# Editing an antibody Fv against a Streptomyces acyl carrier protein

Target, an acyl carrier protein from Streptomyces: MDRLPEHLVALVAGQLGVGPDQFSATTTLQDLGIDSLGLMELVVAAEERFGIVVPEDVLDLAPSATLGEATRLFPVTEFDPSSPAARIAPGTEL

Starting Fv, numbered sequentially along each chain: VH: QVQLQQSGAELMKPGASVKISCKSTGYTFTKSFMEWIKQRPGHGLEWIGEIRIDNGKTNYNEKFKGKATFTADTSSNTAYMQLSSLTFEDSAVYYCARIPLDGDVLTMDYWGQGTSVTVSS VL: DIVMTQSPSSLSASLGGRVTITCKASQDIEYFIGWYQHRPGKGPRLLIHYASLLFPGIPSRFSGGGSGRDYSFNISNLEPEDIATYYCLQRYKGFTFGGGTKLEIK

Predicted starting complex, target first:
């Protein structure tokens, strides 16, 4: 069982209004009600909150894809220490 | 395999300066922050500040500006904290802790063993 | 500055038992809380991050939860190695530790 990276957990928790204990690496996009629009919202949030550049092929994920499988499309990237987004909670305006 | 090894205990006089080292192994030192934390007996843990290793940028808790100075030597994978103008209130155990820039966990995940500084006349 | 109020300051429990430690933040910290174990003579050890996520290598008898301002940390099936002081840490805005909880096992 692969662990979810914290940045993906924070994105899902923030965008869907659910706690980190309500999903796991085996939870599917369908289980969370995440469609193409929801994926696009996650892509936007990833870039705005963490500076993560998400590949466009994230939009090709099937509804049966798990969050664990989606992890490769939300890569861990370096933080800029002069950017408060690297240290500041999701959902706070940058 | 991540390990932070701190320098040994220091017995100092008021007014002196001390430099504490934190040697890193088992990870990419330049892809991290080094955090510094103070623990006085009976006072819990207090964040002093941090240094981003790859560019040397520092961020100090306002309370410790002028007291603590951070540096790093990327050739030896070692971070340093210097405490100046020591007083009895600087007697504490000091910890280093890293925050990885490229990991799955975005907090102080590995800590050094602590360095005791005792200031007495 | 965010204040973290940790309770209790000390507690005593039996081997195999269960304990609960709480931290209350002065404002909503949106799950940005970690829990640390501190044994004398060693550096603190991260147990739980992002409120409920278990750090790699940590046994599942350690757990965390909560939301908003109110967070909890639990140890089940207490072992002698659990004798330590435990701290919460918020990182929503800056870094603030709770006051700590000294756990003894009788």
């Amino acid at each position: 069982m692969d662990r979810l990276p914290e940045h993906l957990v924070a994105l899902v928790a923030g965008q869907l209004g659910v706690g980190p204990d309500q999903f796991s690496a085996t939870t599917t996009l369908q289980d969370l009600g995440i469609d193409s629009l929801g994926l696009m919202e996650l892509v936007v949030a990833a870039e705005e909150r963490f500076g993560i550049v998400v590949p466009e092929d994230v939009l090709d994920l099937a509804p049966s894809a798990t969050l664990g499988e989606a992890t490769r499309l939300f890569p861990v990237t370096e933080f800029d220490p002069s950017s408060p987004a690297a240290r500041i909670a999701p959902g706070t305006e940058l | 395999q991540v390990q932070l090894q701190q320098s040994g205990a220091e017995l100092m006089k008021p007014g002196a300066s001390v430099k504490i080292s934190c040697k890193s192994t088992g990870y990419t030192f330049t892809k991290s922050f080094m955090e510094w934390i103070k623990q006085r007996p009976g006072h819990g843990l207090e964040w002093i500040g941090e240094i981003r290793i790859d560019n040397g940028k520092t961020n100090y808790n306002e309370k410790f500006k002028g007291k603590a100075t951070f540096t790093a030597d990327t050739s030896s994978n070692t971070a340093y904290m210097q405490l100046s103008s020591l007083t009895f209130e600087d007697s504490a155990v000091y910890y280093c802790a890293r925050i990885p820039l490229d990991g799955d966990v975005l907090t102080m995940d590995y800590w050094g063993q602590g360095t005791s500084v005792t200031v007495s006349s | 500055d965010i204040v973290m109020t940790q309770s209790p300051s000390s507690l005593s429990a039996s081997l195999g038992g269960r304990v609960t430690i709480t931290c209350k933040a002065s404002q909503d910290i949106e799950y940005f809380i970690g829990w640390y174990q501190h044994r004398p003579g060693k550096g603190p050890r991260l147990l739980i991050h992002y409120a409920s996520l278990l750090f790699p290598g940590i046994p599942s008898r350690f757990s965390g939860g909560g939301s908003g301002r109110d967070y909890s940390f639990n140890i089940s099936n207490l072992e002698p190695e659990d004798i330590a002081t435990y701290y919460c840490l918020q990182r929503y805005k800056g870094f603030t530790f709770g006051g700590g909880t000294k756990l003894e096992i009788k």

All structures and outcomes here are computed predictions, not experimental measurements.

## Heavy-chain D102T/D104E

In CDR-H3, D102 grazes target V76, while D104 rests against target P5 and shares a backbone hydrogen bond with target E6. Is D102T/D104E positive, negative or null for affinity?

Result: Predicted positive, and this mutant becomes the parent sequence. T102 contacts target V76 and E78, while E104 contacts target L4 and forms a salt bridge with target R3. Neighboring loop residues gain backbone hydrogen bonds to target E6 and F79. Glutamate's longer reach and the removal of an acid near E78 may both help.

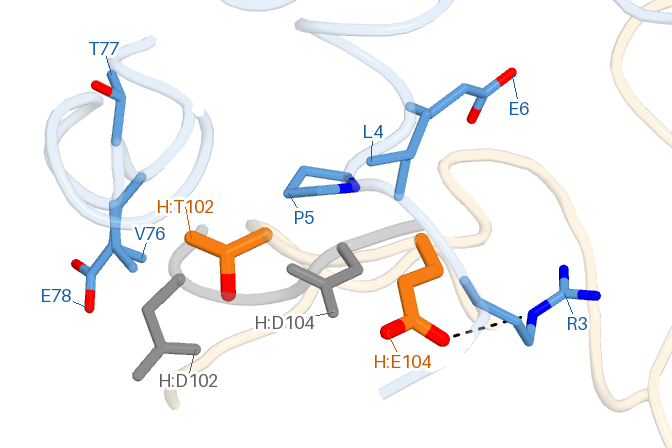
Heavy-chain D102T/D104E, with old side chains gray, new ones orange, and target residues, including R3, V76 and E78, blue. Throughout, dashed lines are the polar contacts of just the one model drawn; the text counts only contacts that most of the models share.

## Light-chain Y50K

Y50, in CDR-L2, lies across target E6, V9, A10 and P20. What's the binding outcome of Y50K?

Result: A large predicted reduction, so the parent sequence stays. The mutant cannot be placed reliably on the target. A slender, charged lysine probably covers this mostly nonpolar patch poorly.

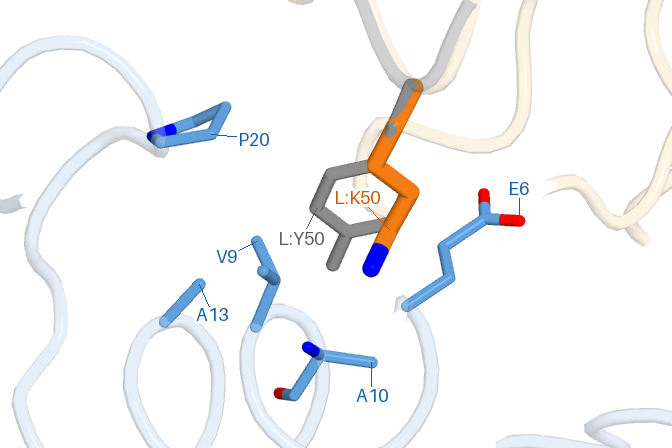
Light-chain Y50K overlaid on the parent's pose, beside target E6, V9, A10 and P20.

## Heavy-chain F33M/T102I

F33 in CDR-H1 touches target F79, and T102 touches target V76 and E78. How would F33M/T102I change the interaction?

Result: It is predicted to weaken it, and neither edit is kept. The binder shifts, with M33 meeting target L94 and I102 retaining only target V76. Losing either the aromatic ring or the hydroxyl could be responsible.

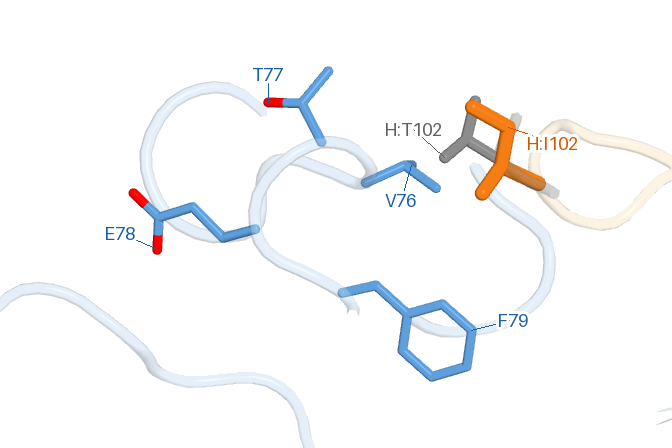
Heavy-chain T102I with target V76 through F79.

## Heavy-chain K57Y and light-chain L53Y

K57 in CDR-H2 makes no lasting target contact, while L53 in CDR-L2 touches target P20. For binding, is K57Y/L53Y an upgrade or a downgrade?

Result: A large predicted downgrade, and both edits are dropped. No dependable pose emerges, so contacts cannot show which tyrosine causes the loss.

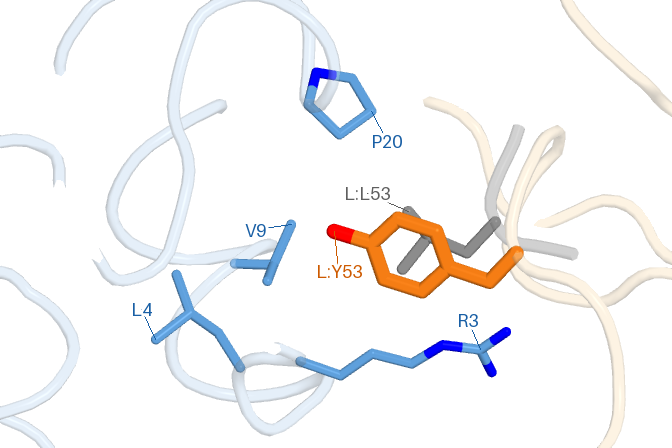
Light-chain L53Y with target R3, L4, V9 and P20.

## Light-chain F32Y/H49E

F32 in CDR-L1 leans on target I88, and framework H49 hydrogen-bonds to target R3. Does F32Y/H49E rate as positive, negative or null for affinity?

Result: Negative, as modelled, so the parent sequence stands. Y32 adds a hydrogen bond to target R49. E49 forms a salt bridge with target R3 but also sits near acidic target E6. The pose moves, and CDR-H3 loses backbone hydrogen bonds to E6 and contact with target V76. Charge repulsion may outweigh the new bonds.

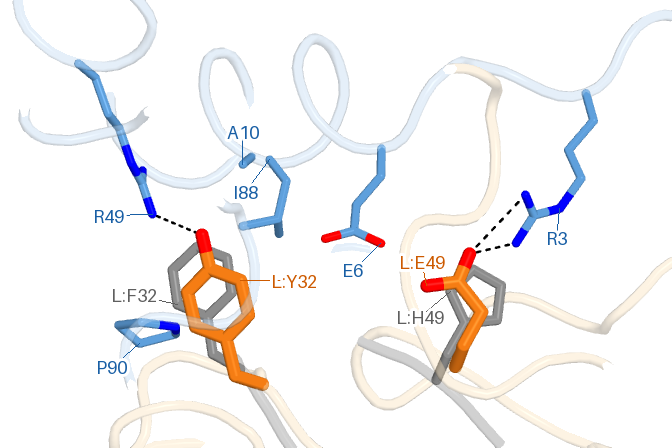
Light-chain F32Y/H49E with target R3, E6, R49 and I88.

## Light-chain H49W/S52L

H49 hydrogen-bonds to target R3, and S52 in CDR-L2 touches target D21. What's the binding outcome of H49W/S52L?

Result: A steep predicted reduction, with no trustworthy pose, and the mutant is set aside. Both edits put larger, more hydrophobic groups beside charged target residues, and either could fit badly.

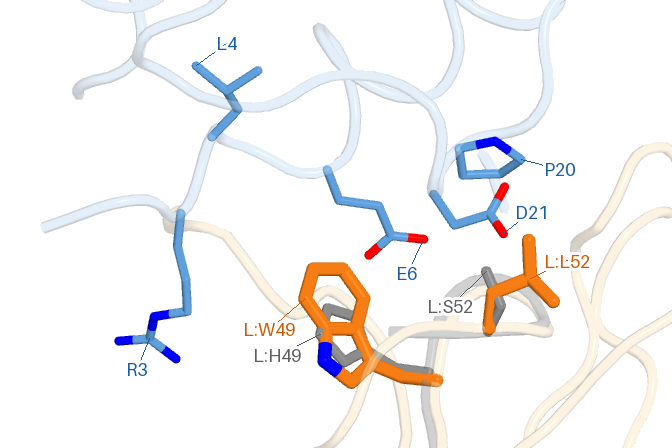
Light-chain H49W/S52L with target R3, E6 and D21.

## Heavy-chain E50S

E50 in CDR-H2 pairs with target R87 in the starting design but has no consistent contact in the parent sequence. How would E50S change the interaction?

Result: It is expected to weaken it, so E50 stays. Serine makes no consistent contact either, and heavy-chain L101 loses its backbone hydrogen bond with target F79. Direct contacts do not explain the loss, which may be indirect.

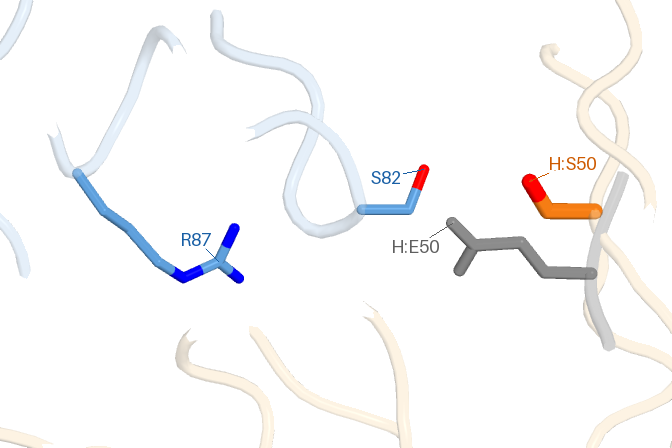
Heavy-chain E50S with target S82 and R87.

## Heavy-chain T102I/E104D

T102 touches target V76 and E78, while E104 touches target L4 and forms a salt bridge with target R3. Is T102I/E104D an upgrade or a downgrade?

Result: A severe predicted downgrade, with no reliable pose, and the parent sequence stays. The shorter aspartate may fail to reach R3, though T102I, also present in an earlier losing mutant, could contribute.

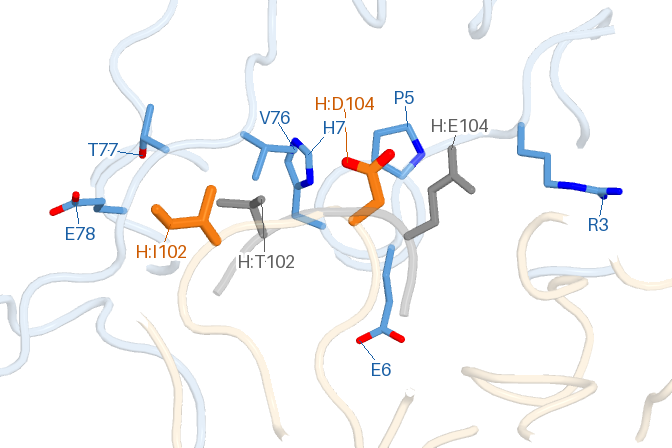
Heavy-chain T102I/E104D with target R3, E6, V76 and E78.

## Light-chain Y50R/L54Y

In CDR-L2, Y50 covers target E6, V9, A10 and P20, and the L54 backbone hydrogen-bonds to target R3. Is Y50R/L54Y positive, negative or null for affinity?

Result: Strongly negative in the prediction, and neither edit is kept. The binder's placement is uncertain. The resemblance to Y50K suggests that positive charge cannot replace the ring, although L54Y may also matter.

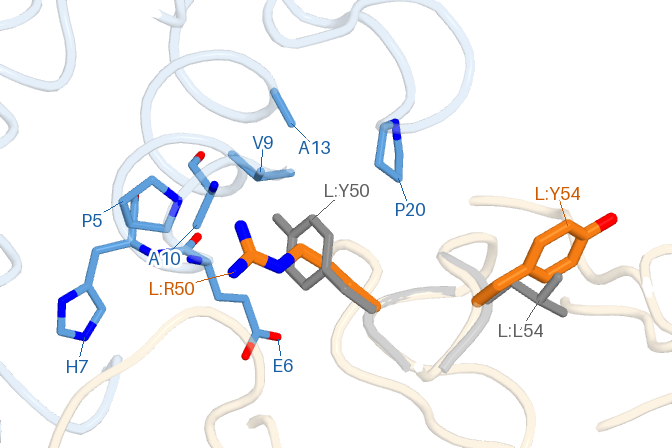
Light-chain Y50R/L54Y overlaid on the parent's pose, beside target E6, V9, A10 and P20.

## Light-chain F32I/Y92M

F32 touches target I88, while Y92 in CDR-L3 has no persistent contact. What's the binding outcome of F32I/Y92M?

Result: A computed reduction, leaving the parent sequence unchanged. In a shifted pose, I32 loses steady contact and M92 only brushes target P90. Heavy-chain N59 gains a hydrogen bond to the backbone of target G91, but heavy-chain L101 loses its bond to target F79. Lost aromatic packing is a plausible cause.

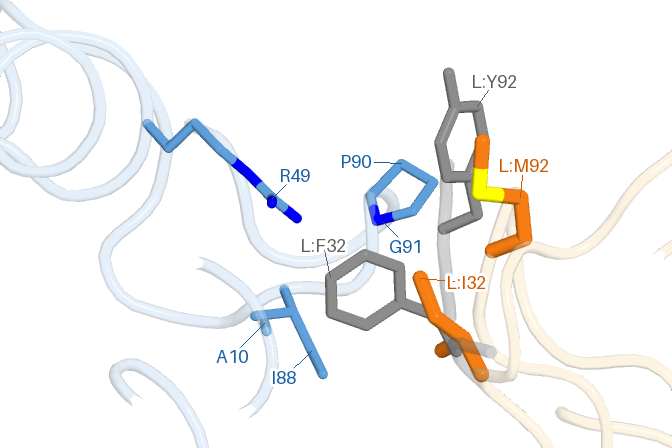
Light-chain F32I/Y92M with target I88, P90 and G91.

## Light-chain Y31V

Y31 in CDR-L1 lies against target A13, G19 and P20. How would Y31V change the interaction?

Result: It is predicted to weaken it greatly, and the edit is dropped. No convincing pose forms. Valine is probably too short to span this patch.

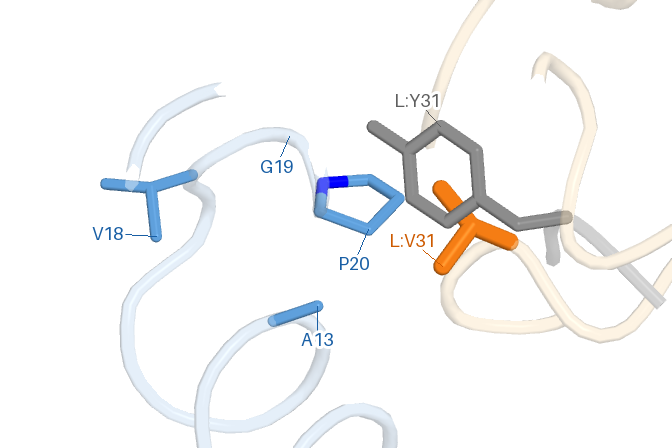
Light-chain Y31V with target A13, V18, G19 and P20.

## Light-chain Y31I

The same tyrosine, touching target A13, G19 and P20, now becomes isoleucine. Is Y31I an upgrade or a downgrade?

Result: A large predicted downgrade, again without a dependable pose, so the parent sequence stays. Hydrophobicity alone seems insufficient, perhaps because a branched side chain cannot lie flat as a ring does.

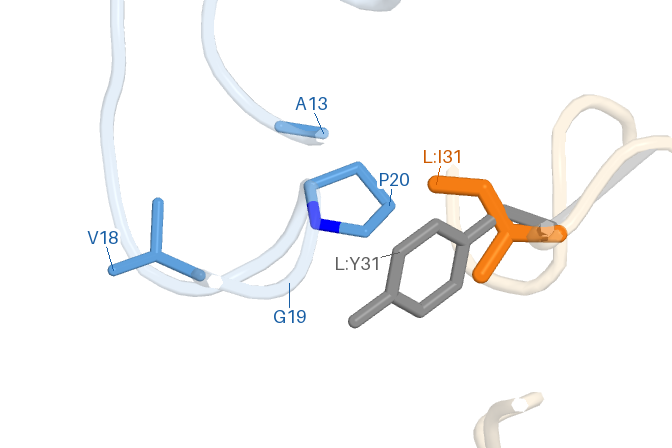
Light-chain Y31I overlaid on the parent's pose, beside target A13, V18, G19 and P20.

## Light-chain Y31W

Here tryptophan replaces the tyrosine against target A13, G19 and P20. Does Y31W rate as positive, negative or null for affinity?

Result: Predicted positive, and this mutant becomes the parent sequence. W31 keeps those contacts and adds target V18, although heavy-chain L106 loses contact with target H7. A broad, flat ring appears to suit this glycine and proline surface, which would also explain the valine and isoleucine results.

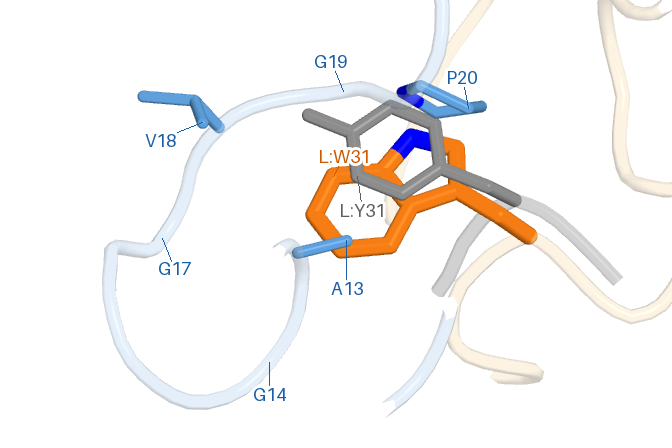
Light-chain Y31W with target A13, V18, G19 and P20.

## Heavy-chain G103Y and light-chain F55H

G103 in CDR-H3 shares a backbone hydrogen bond with target E6, while F55 in CDR-L2 has no lasting contact. What's the binding outcome of G103Y/F55H?

Result: A predicted reduction, and neither edit carries forward. Y103 nestles against target H7, F50, I52 and F79, hydrogen-bonding to H7 and F50, while H55 remains unengaged. The binder shifts and gains contacts elsewhere, but heavy-chain F33, T102 and E104 lose packing against target P81, E78 and R3, respectively. Tyrosine's bulk may displace the loop, or F55H may act indirectly.

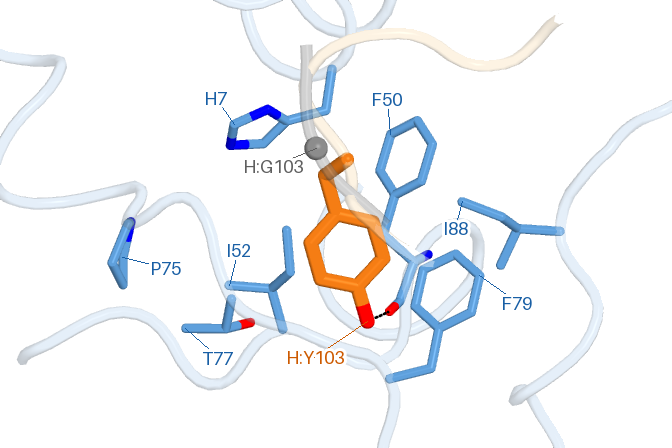
Heavy-chain G103Y, with the parent overlaid on the mutant's pose, beside target H7, F50, I52 and F79.

## Light-chain R91Y/Y92F

In CDR-L3, R91 forms a salt bridge with target E6, and Y92 now touches target A85. How would R91Y/Y92F change the interaction?

Result: It is predicted to strengthen it, and both edits are kept. Y91 packs against and hydrogen-bonds to target E6, while F92 skims target I88 and A89. As the pose shifts, heavy-chain F33, L101 and G103 gain contacts with target R87, F79 and H7, respectively, and other CDR-H3 packing is lost. Tyrosine's combination of ring and hydroxyl may suit E6, but neither edit is tested alone.

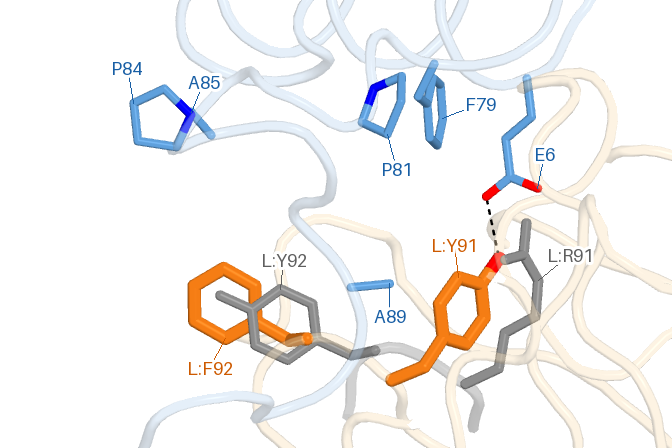
Light-chain R91Y/Y92F with target E6, A85 and A89.

## The final design

The best design carries heavy-chain D102T/D104E and light-chain Y31W/R91Y/Y92F. Its predicted binding is far better than that of the starting Fv, and its interface is modelled with confidence.

Final sequence: VH: QVQLQQSGAELMKPGASVKISCKSTGYTFTKSFMEWIKQRPGHGLEWIGEIRIDNGKTNYNEKFKGKATFTADTSSNTAYMQLSSLTFEDSAVYYCARIPLTGEVLTMDYWGQGTSVTVSS VL: DIVMTQSPSSLSASLGGRVTITCKASQDIEWFIGWYQHRPGKGPRLLIHYASLLFPGIPSRFSGGGSGRDYSFNISNLEPEDIATYYCLQYFKGFTFGGGTKLEIK

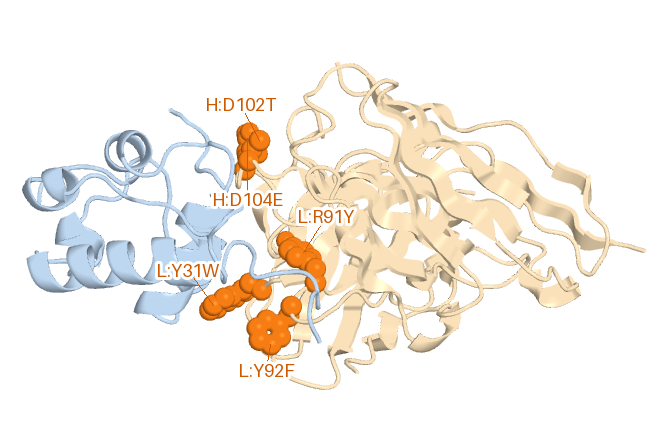
The final complex, with the target pale blue, the binder pale orange and side chains that differ from the start as orange spheres.

## What does this target want from a binder?

The predictions favor aromatic rings over the target surface around V9, A10, A13 and G17 to P20. Light-chain W31 and Y50 cover it, and single edits support both choices.

Target E6 is the polar hub. The favored design surrounds it with hydrogen bonds from light-chain H49 and Y91 and the backbones of heavy-chain G103, E104 and L106. Nearby, light-chain H49, L54 and P56 hold target R3. Elsewhere, heavy-chain K31 and E50 supply opposite charges for target E78 and R87, while nonpolar heavy-chain F33 and L101 rest against target R87 and F79.

The predictions disfavor branched aliphatic residues at light-chain 31, positive charge at light-chain 50 and serine at heavy-chain 50. Paired edits suggest, less firmly, avoiding an acid or a bulky ring at light-chain 49, isoleucine at heavy-chain 102 and bulk at heavy-chain 103. Added contacts alone do not guarantee better predicted binding.